Biochemist: The starting design is a nanobody against small glutamine-rich tetratricopeptide repeat-containing protein alpha.

Nanobody: QLQLVESGGGLVQAGGSMRLSCAASRNAFGIYVGWHRQAPGKQRELVAKITIDSTYYADSVKGRFTISRDNTKNTVYLQMNSLKVEDTAVYYCAASFKFIKKTYWGQGTQVTVSS

Target: MDNKKRLAYAIIRFLHDQLRHGGLSSDAQESLEVAIQCLETAFGVTVEDRDLALPQTLPEIFEAAAAGKEVLQDLRSPERTPPSEEDSAEAERLKTEGNEQMKVENFEAAVHFYGKAIELNPANAVYFCNRAAAYSKLGNYTGAVQDCERAICIDPSYSKAYGRMGLALSSLNKHTEAVAYYKKALELDPDNETYKSNLKIAELKLRETPSPTGGVGSFDIAGLLNNPSFMSMVTCAPIPMGAACRGPGLPGLGIADSGPGRSLGA

In silico complex, binder last:
């Protein structure tokens, strides 16, 4: 079964249901119909292809995911309990091994050991933050950003994760975002001289070059809207896309700071 | 409301060429944008239509007329070549929406082919 076609059908069905339920202006309805037809053509799917339907509608799937619950639970996925005392102790030992590898600059080995610690205890923000440090040393700044996002999600008050994020974003030339993360790191740890210095550097870089922001998130809708290939496929009137949904509340755009002075033992 | 404005009509000698334009007030053409014509004393008839991925032509105009779309200008064109006196009509642009079941019409533009 082609999951891409099933997902496209779910999207098309949702949009078609919005046309049927009313509440849209005439202009919005017309724009929505053009969007539906573009999608039908692009994916070779119509609203009449009901054999592609999933047991849940797209709104039901989204609501489950937004609640942070049942989308990941099915009969084949084991329910993960909190780590045992043995697992927690082994995860700490693996973190210590990763820290030793960082000291001798074996950054690939450090990533491996922190990864094994995460497998045993995935609710520990320090493990993700330490792996982000190793990824940064390897030049994998995208991997570092992903791990810092996870660390911040687990512990929103963990200043070192914000400091690490700022460093990774600075290395990606995303200076507007780096400034935001360094400011959050300083809010949480006001006397940190490394965060202060890196904030000044990032602010200076921002003044020298206006930064075209590509957007950062789990799904980069802003990047899709700026993609000429995608926009040529969807030649409809502007859809009220996630720009309204991705305002000041997006995690990557203005809530936090990160610094380079990370403690490996944090 | 979607507005359609035709232009490009006028007088032309038989055998000549003319291009009609249909400008939409916004980028909301439906699945079907078509040109229809109505000659004096006759019923309005479909001449050509264009969808996202296909075109259609009435038998009387195949090989002579070409419909095309410029989405950056929200405009559909009808290129009319080898015009005949029987092509004389008021030409109307229409945009049809399948799911909301609406059709919008322009005011029409006169095409007169003289012998």
């Amino acid at each position: 079964m082609d999951n891409k076609k099933r997902l496209a059908y779910a999207i098309i069905r949702f949009l078609h249901d919005q046309l049927r339920h009313g509440g849209l202006s005439s202009d919005a309805q017309e724009s929505l119909e053009v969007a539906i037809q573009c999608l039908e053509t692009a994916f070779g799917v119509t609203v009449e292809d009901r054999d592609l339907a999933l047991p849940q509608t797209l709104p039901e799937i989204f609501e489950a995911a937004a609640a942070g619950k049942e989308v990941l639970q099915d009969l084949r996925s084991p329910e993960r309990t909190p780590p045992s005392e043995e697992d927690s102790a082994e995860a700490e030992r693996l973190k210590t091994e990763g820290n030793e590898q960082m000291k001798v600059e074996n950054f690939e080995a450090a990533v491996h050991f922190y990864g094994k610690a995460i497998e045993l205890n995935p609710a520990n923000a320090v493990y993700f933050c330490n792996r982000a440090a190793a990824y940064s040393k390897l030049g994998n700044y995208t991997g570092a950003v992903q791990d810092c996002e996870r660390a911040i999600c687990i512990d929103p008050s963990y200043s070192k994760a914000y400091g690490r994020m700022g460093l990774a974003l600075s290395s990606l030339n995303k200076h507007t975002e780096a400034v935001a993360y360094y400011k959050k790191a300083l809010e949480l740890d006001p006397d940190n001289e490394t965060y202060k210095s890196n904030l000044k550097i990032a602010e200076l870089k921002l003044r020298e070059t206006p930064s075209p922001t590509g957007g950062v998130g789990s799904f980069d809708i802003a990047g899709l809207l700026n993609n000429p290939s995608f926009m040529s496929m969807v030649t409809c009137a502007p859809i009220p896309m996630g720009a309204a949904c991705r305002g000041p509340g997006l995690p990557g755009l203005g809530i936090a700071d990160s610094g380079p002075g990370r403690s490996l033992g944090a | 409301q979607l507005q359609l404005v035709e232009s490009g009509g006028g007088l032309v000698q038989a055998g000549g060429s003319m291009r009609l334009s249909c400008a939409a007030s916004r980028n909301a053409f439906g699945i079907y944008v078509g040109w229809h014509r109505q000659a004096p004393g006759k019923q309005r008839e479909l001449v050509a239509k264009i969808t996202i991925d296909s075109t259609y032509y009435a038998d009387s105009v195949k090989g002579r007329f070409t419909i095309s779309r410029d989405n950056t200008k929200n405009t559909v064109y009808l290129q009319m070549n080898s015009l005949k006196v029987e092509d004389t009509a008021v030409y109307y642009c229409a945009a049809s929406f399948k799911f909301i079941k609406k059709t919008y019409w322009g005011q029409g533009t006169q095409v007169t082919v003289s012998s």

How does it sit?

Structural biologist: It lies against a helical, largely acidic patch. With each chain numbered sequentially, its CDR3 residues 98 to 100 make backbone hydrogen bonds to target E33, while F99 rests against target H16 and I36. In CDR1, R26 forms salt bridges with target D27 and E30, and in CDR2, I52 covers target C38 and T41. All structures and outcomes here are computed, and none is measured.

Biochemist: What does I100W do in CDR3?

Structural biologist: It is predicted to diminish binding. Isoleucine fits against target Q29 and E30, whereas the tryptophan variant cannot be placed reliably. The double ring may be too bulky for that spot.

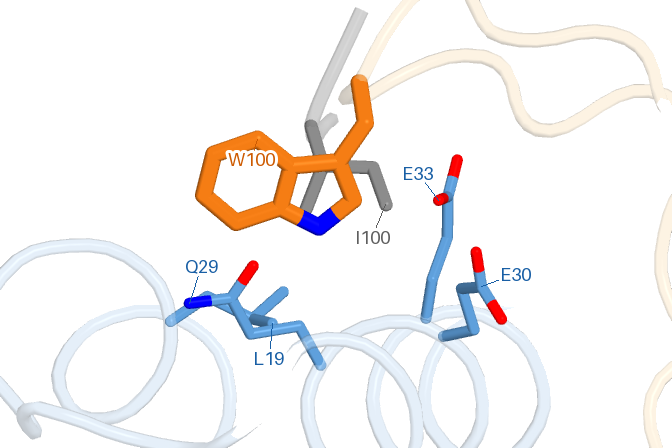
I100W near target Q29, E30 and E33, with the old side chain gray, the new one orange and target residues blue. In every panel, a dashed line is a polar contact in that particular model; some don't hold up in repeat predictions, and the text doesn't count them.

Biochemist: And I52R in CDR2?

Structural biologist: That variant is predicted to bind more weakly. It has no dependable pose, but a long, charged side chain is probably a poor substitute for isoleucine's nonpolar contact with target C38 and T41.

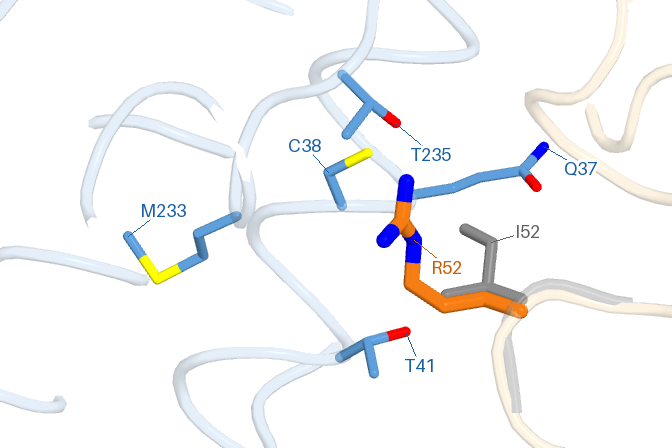
I52R laid onto the earlier pose, near target Q37, C38 and T41.

Biochemist: What about I52F/D53L?

Structural biologist: Predicted binding is about the same, so the baseline stays. In a shifted pose, F52 keeps target T41 but loses C38, while L53 settles against T41, which the aspartate only grazed. The gain and loss may cancel.

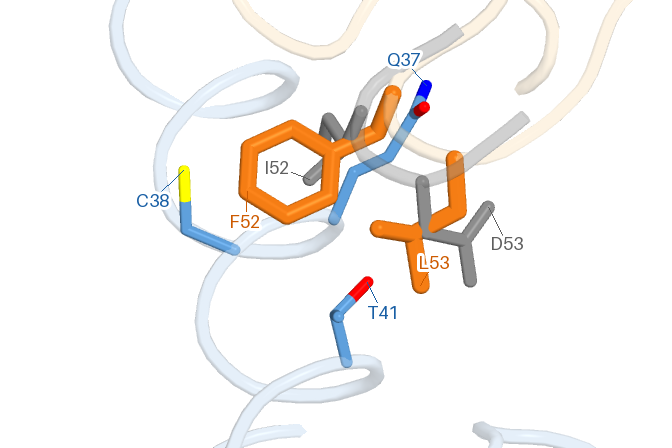
I52F/D53L beside target Q37, C38 and T41.

Biochemist: How does I100K fare?

Structural biologist: It leaves predicted binding essentially unchanged and is not kept. Lysine just brushes target Q29, giving up the E30 contact and the backbone bond to E33. The nanobody shifts, and its F99 trades packing against target H16 and E33 for R20. These contacts don't explain why the losses cost so little.

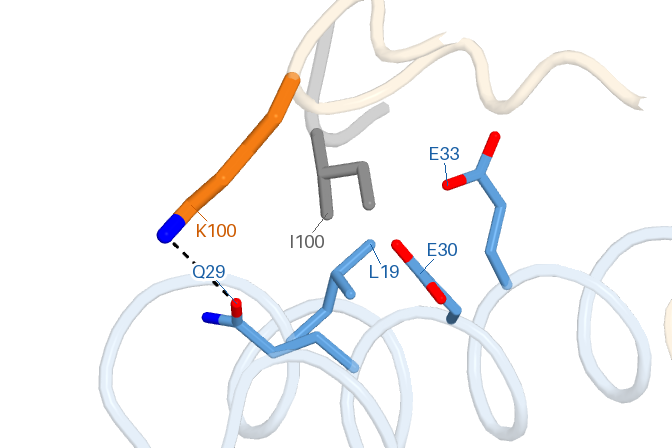
I100K with target L19, Q29, E30 and E33.

Biochemist: What happens with I52A?

Structural biologist: The edit is predicted to diminish binding. No trustworthy pose emerges, but alanine's lone methyl group is presumably too short to cover target C38 and T41 as isoleucine does.

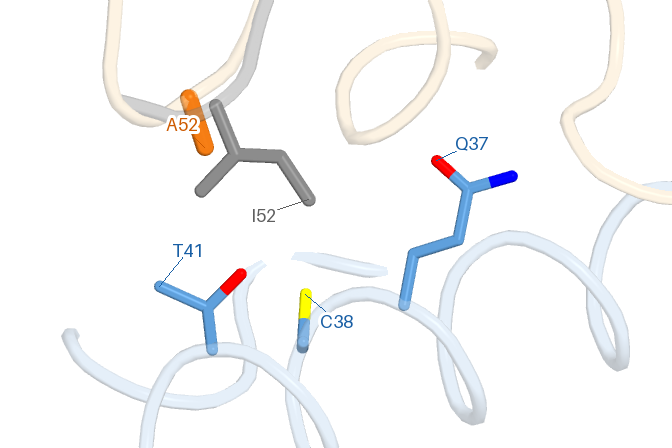
I52A laid onto the earlier pose, beside target Q37, C38 and T41.

Biochemist: And F99Y in CDR3?

Structural biologist: This variant is predicted to bind more tightly and becomes the baseline. The ring retains target H16, E33 and I36 and now also meets L19, E40 and V47, with a hydrogen bond to E40. Tyrosine seems to suit a nonpolar surface with an acid at its edge, which the hydroxyl can reach. Elsewhere, binder F29 picks up target C38, and binder I31 stops packing against Q37.

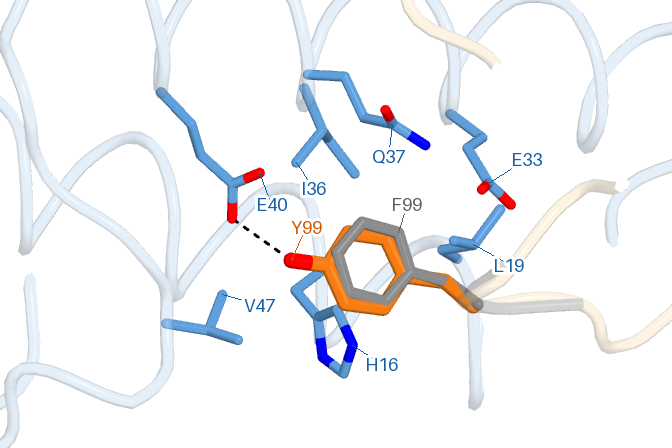
F99Y among target H16, L19, I36, E40 and V47.

Biochemist: What does F97Y/Y99E do?

Structural biologist: The pair is predicted to diminish binding sharply. In the baseline, F97 lies against target E30 and E33, and Y99 bonds to E40; the variant has no reliable placement. Glutamate removes the ring and would put negative charge near target E33 and E40. That is a likely cause, though the two edits cannot be separated.

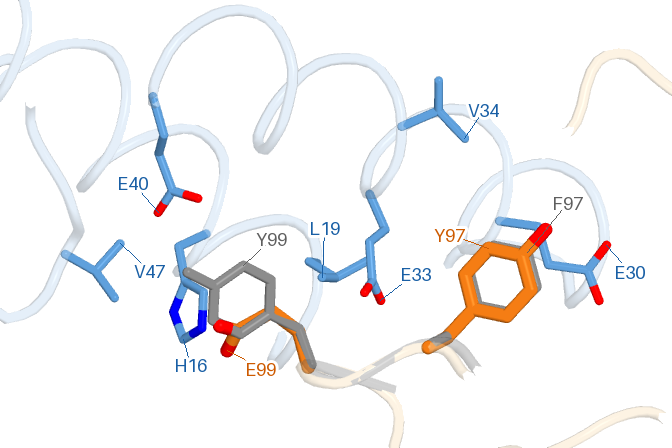
F97Y/Y99E laid onto the earlier pose, near target H16, E30, E33 and E40.

Biochemist: What about F29L/G30A in CDR1?

Structural biologist: Predicted binding holds level, and the baseline stands. F29 touched target C38 and G30 skimmed Q37, but neither replacement keeps a consistent contact. Binder L2 also loses a backbone bond to target E30, and Y99 loses target L19. Apparently these contacts are dispensable here.

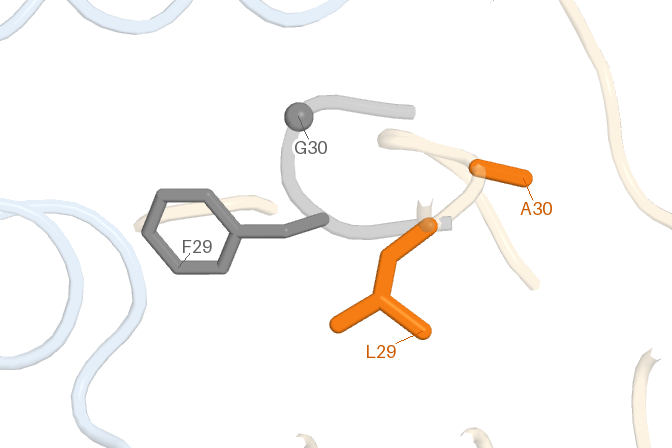
F29L/G30A, with the old binder laid onto the new pose and no target residue close enough to draw.

Biochemist: And F29A/I100L?

Structural biologist: Together they are predicted to boost binding, and both carry forward. As the pose shifts, A29 gives up target C38 and only grazes V34. L100 keeps the baseline isoleucine's contacts with target L19, E30 and E33 and adds Q29. Leucine's different branching may fit the helix better, but neither edit can be credited alone.

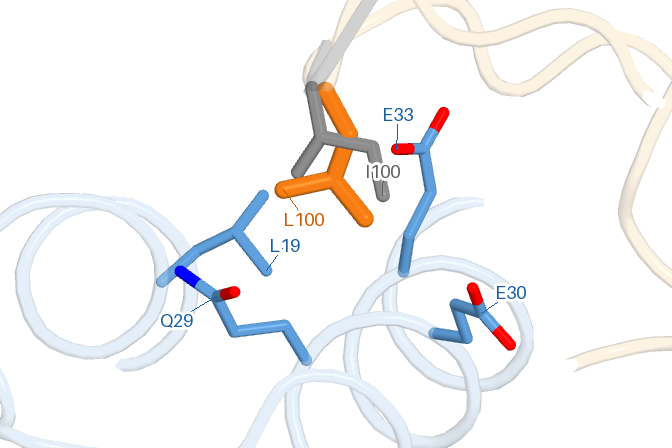
I100L near target L19, Q29, E30 and E33, with the old binder laid onto the new pose.

Biochemist: How does L100Y compare?

Structural biologist: It is predicted to bind more weakly. Tyrosine touches the same target residues, but the nanobody moves. Binder R26 and K102 lose hydrogen bonds to target S31 and S26, and I52 leaves target T41. In exchange, binder G30 bonds to Q37 and K98 pairs with E40. Accommodating a ring here may compromise the fit elsewhere.

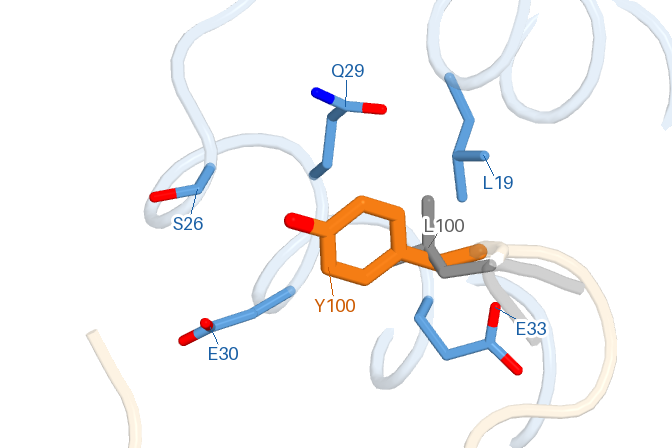
L100Y beside target L19, S26, Q29, E30 and E33.

Biochemist: What comes of I52F/Y99V?

Structural biologist: The combination is predicted to diminish binding. F52 adds target Q37 to C38 and T41, but V99 no longer reaches I36, E40 or V47. The altered pose brings binder I31 against target E33 and breaks the bonds to S31 and S26. Losing tyrosine's reach is a plausible cause, although F52 could contribute.

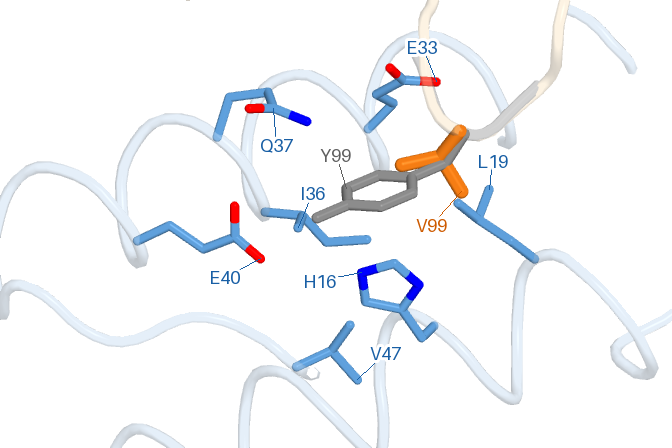
Y99V with target H16, L19, E33, I36, E40 and V47.

Biochemist: And Y99H/K102N, both in CDR3?

Structural biologist: That variant is predicted to bind much more weakly. Histidine still hydrogen-bonds to target E40 but stops packing against it and L19, while N102 loses lysine's bond to target S26. The pose shifts, adding a backbone bond from H99 to target R20 and a salt bridge from binder K98 to E40. The contacts don't readily account for so large a drop.

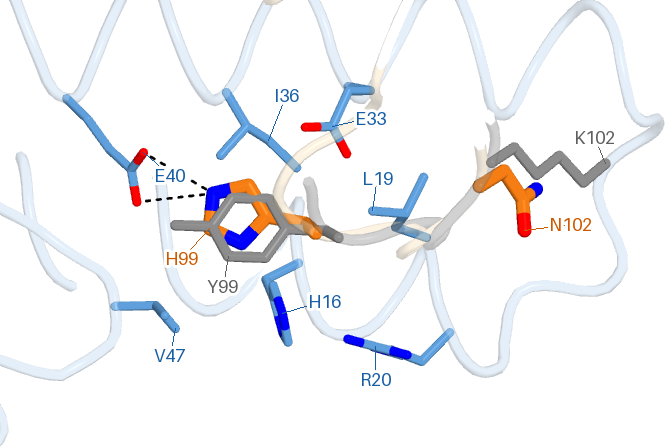
Y99H/K102N with target H16, L19, R20, E33 and E40.

Biochemist: What does T51Q do in CDR2?

Structural biologist: It is predicted to boost binding and joins the baseline. Threonine had no lasting contact, whereas the longer glutamine hydrogen-bonds to target Q37. Amides can both donate and accept hydrogen bonds, making them natural partners. The nanobody shifts and loses its bonds to target S31 and S26, apparently an affordable price.

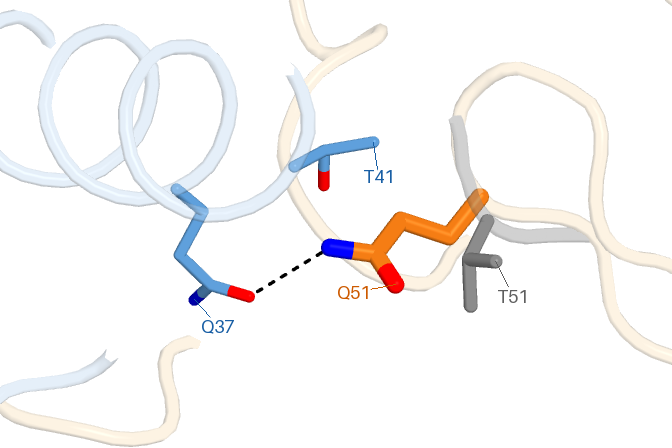
T51Q beside target Q37 and T41.

Biochemist: What about Y99K?

Structural biologist: Lysine there is predicted to diminish binding greatly. It forms a salt bridge with target E40 and keeps H16, L19, E33 and I36, but loses the packing against E40 and V47. A complementary charge on a flexible chain seems unable to replace a broad, rigid ring.

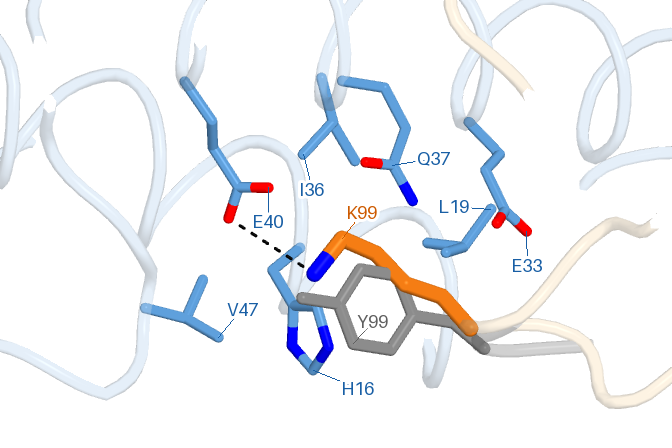
Y99K near target H16, I36, E40 and V47, with the old binder laid onto the new pose.

Biochemist: And Y99S?

Structural biologist: The variant is predicted to bind far more weakly. Of tyrosine's contacts, only the backbone bond to target E33 survives. Serine has a hydroxyl too, but is presumably too short to carry it to E40 or cover the surface in between.

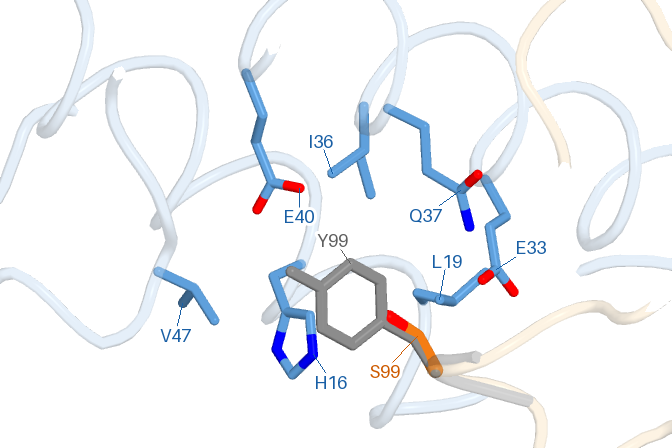
Y99S among target H16, L19, E33, I36, E40 and V47.

Biochemist: Which design comes out best overall?

Structural biologist: The one carrying F29A/T51Q/F99Y/I100L. It is predicted to bind far more tightly than the start, with moderate confidence in the modelled interface.

Its sequence: QLQLVESGGGLVQAGGSMRLSCAASRNAAGIYVGWHRQAPGKQRELVAKIQIDSTYYADSVKGRFTISRDNTKNTVYLQMNSLKVEDTAVYYCAASFKYLKKTYWGQGTQVTVSS

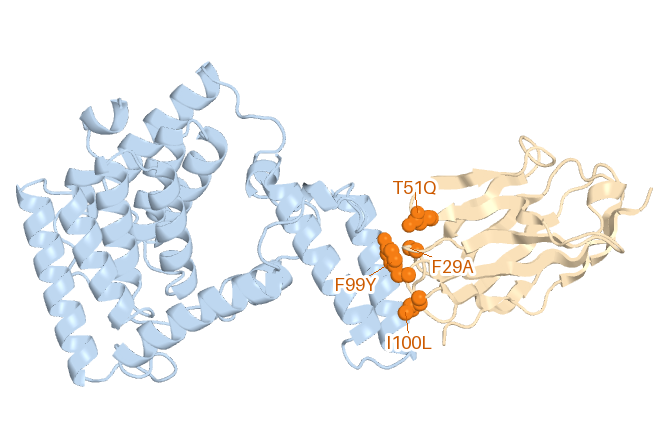
The final complex, with the target pale blue, the binder pale orange and side chains that differ from the start as orange spheres.

Biochemist: So what does this target want from a binder?

Structural biologist: The predictions favor a CDR3 whose backbone grips target E33, with binder R26, F97 and Y104 gathered around target E30, though no variant isolates those three. The clearest preference is for tyrosine at binder position 99, spanning target H16, L19, I36 and V47 and bonding to E40. Phenylalanine does less well, lysine and serine much less, and the pairs containing valine, histidine or glutamate there all lose ground.

At binder position 100, the predictions favor leucine, seen only alongside A29, and disfavor large aromatics. In CDR2 they favor glutamine at 51 to reach target Q37, and a substantial nonpolar side chain at 52 over C38 and T41, avoiding alanine and arginine. Although the patch is acidic, added positive charge brings no predicted gain at 52, 99 or 100, where shape and well-placed hydrogen bonds appear to matter more.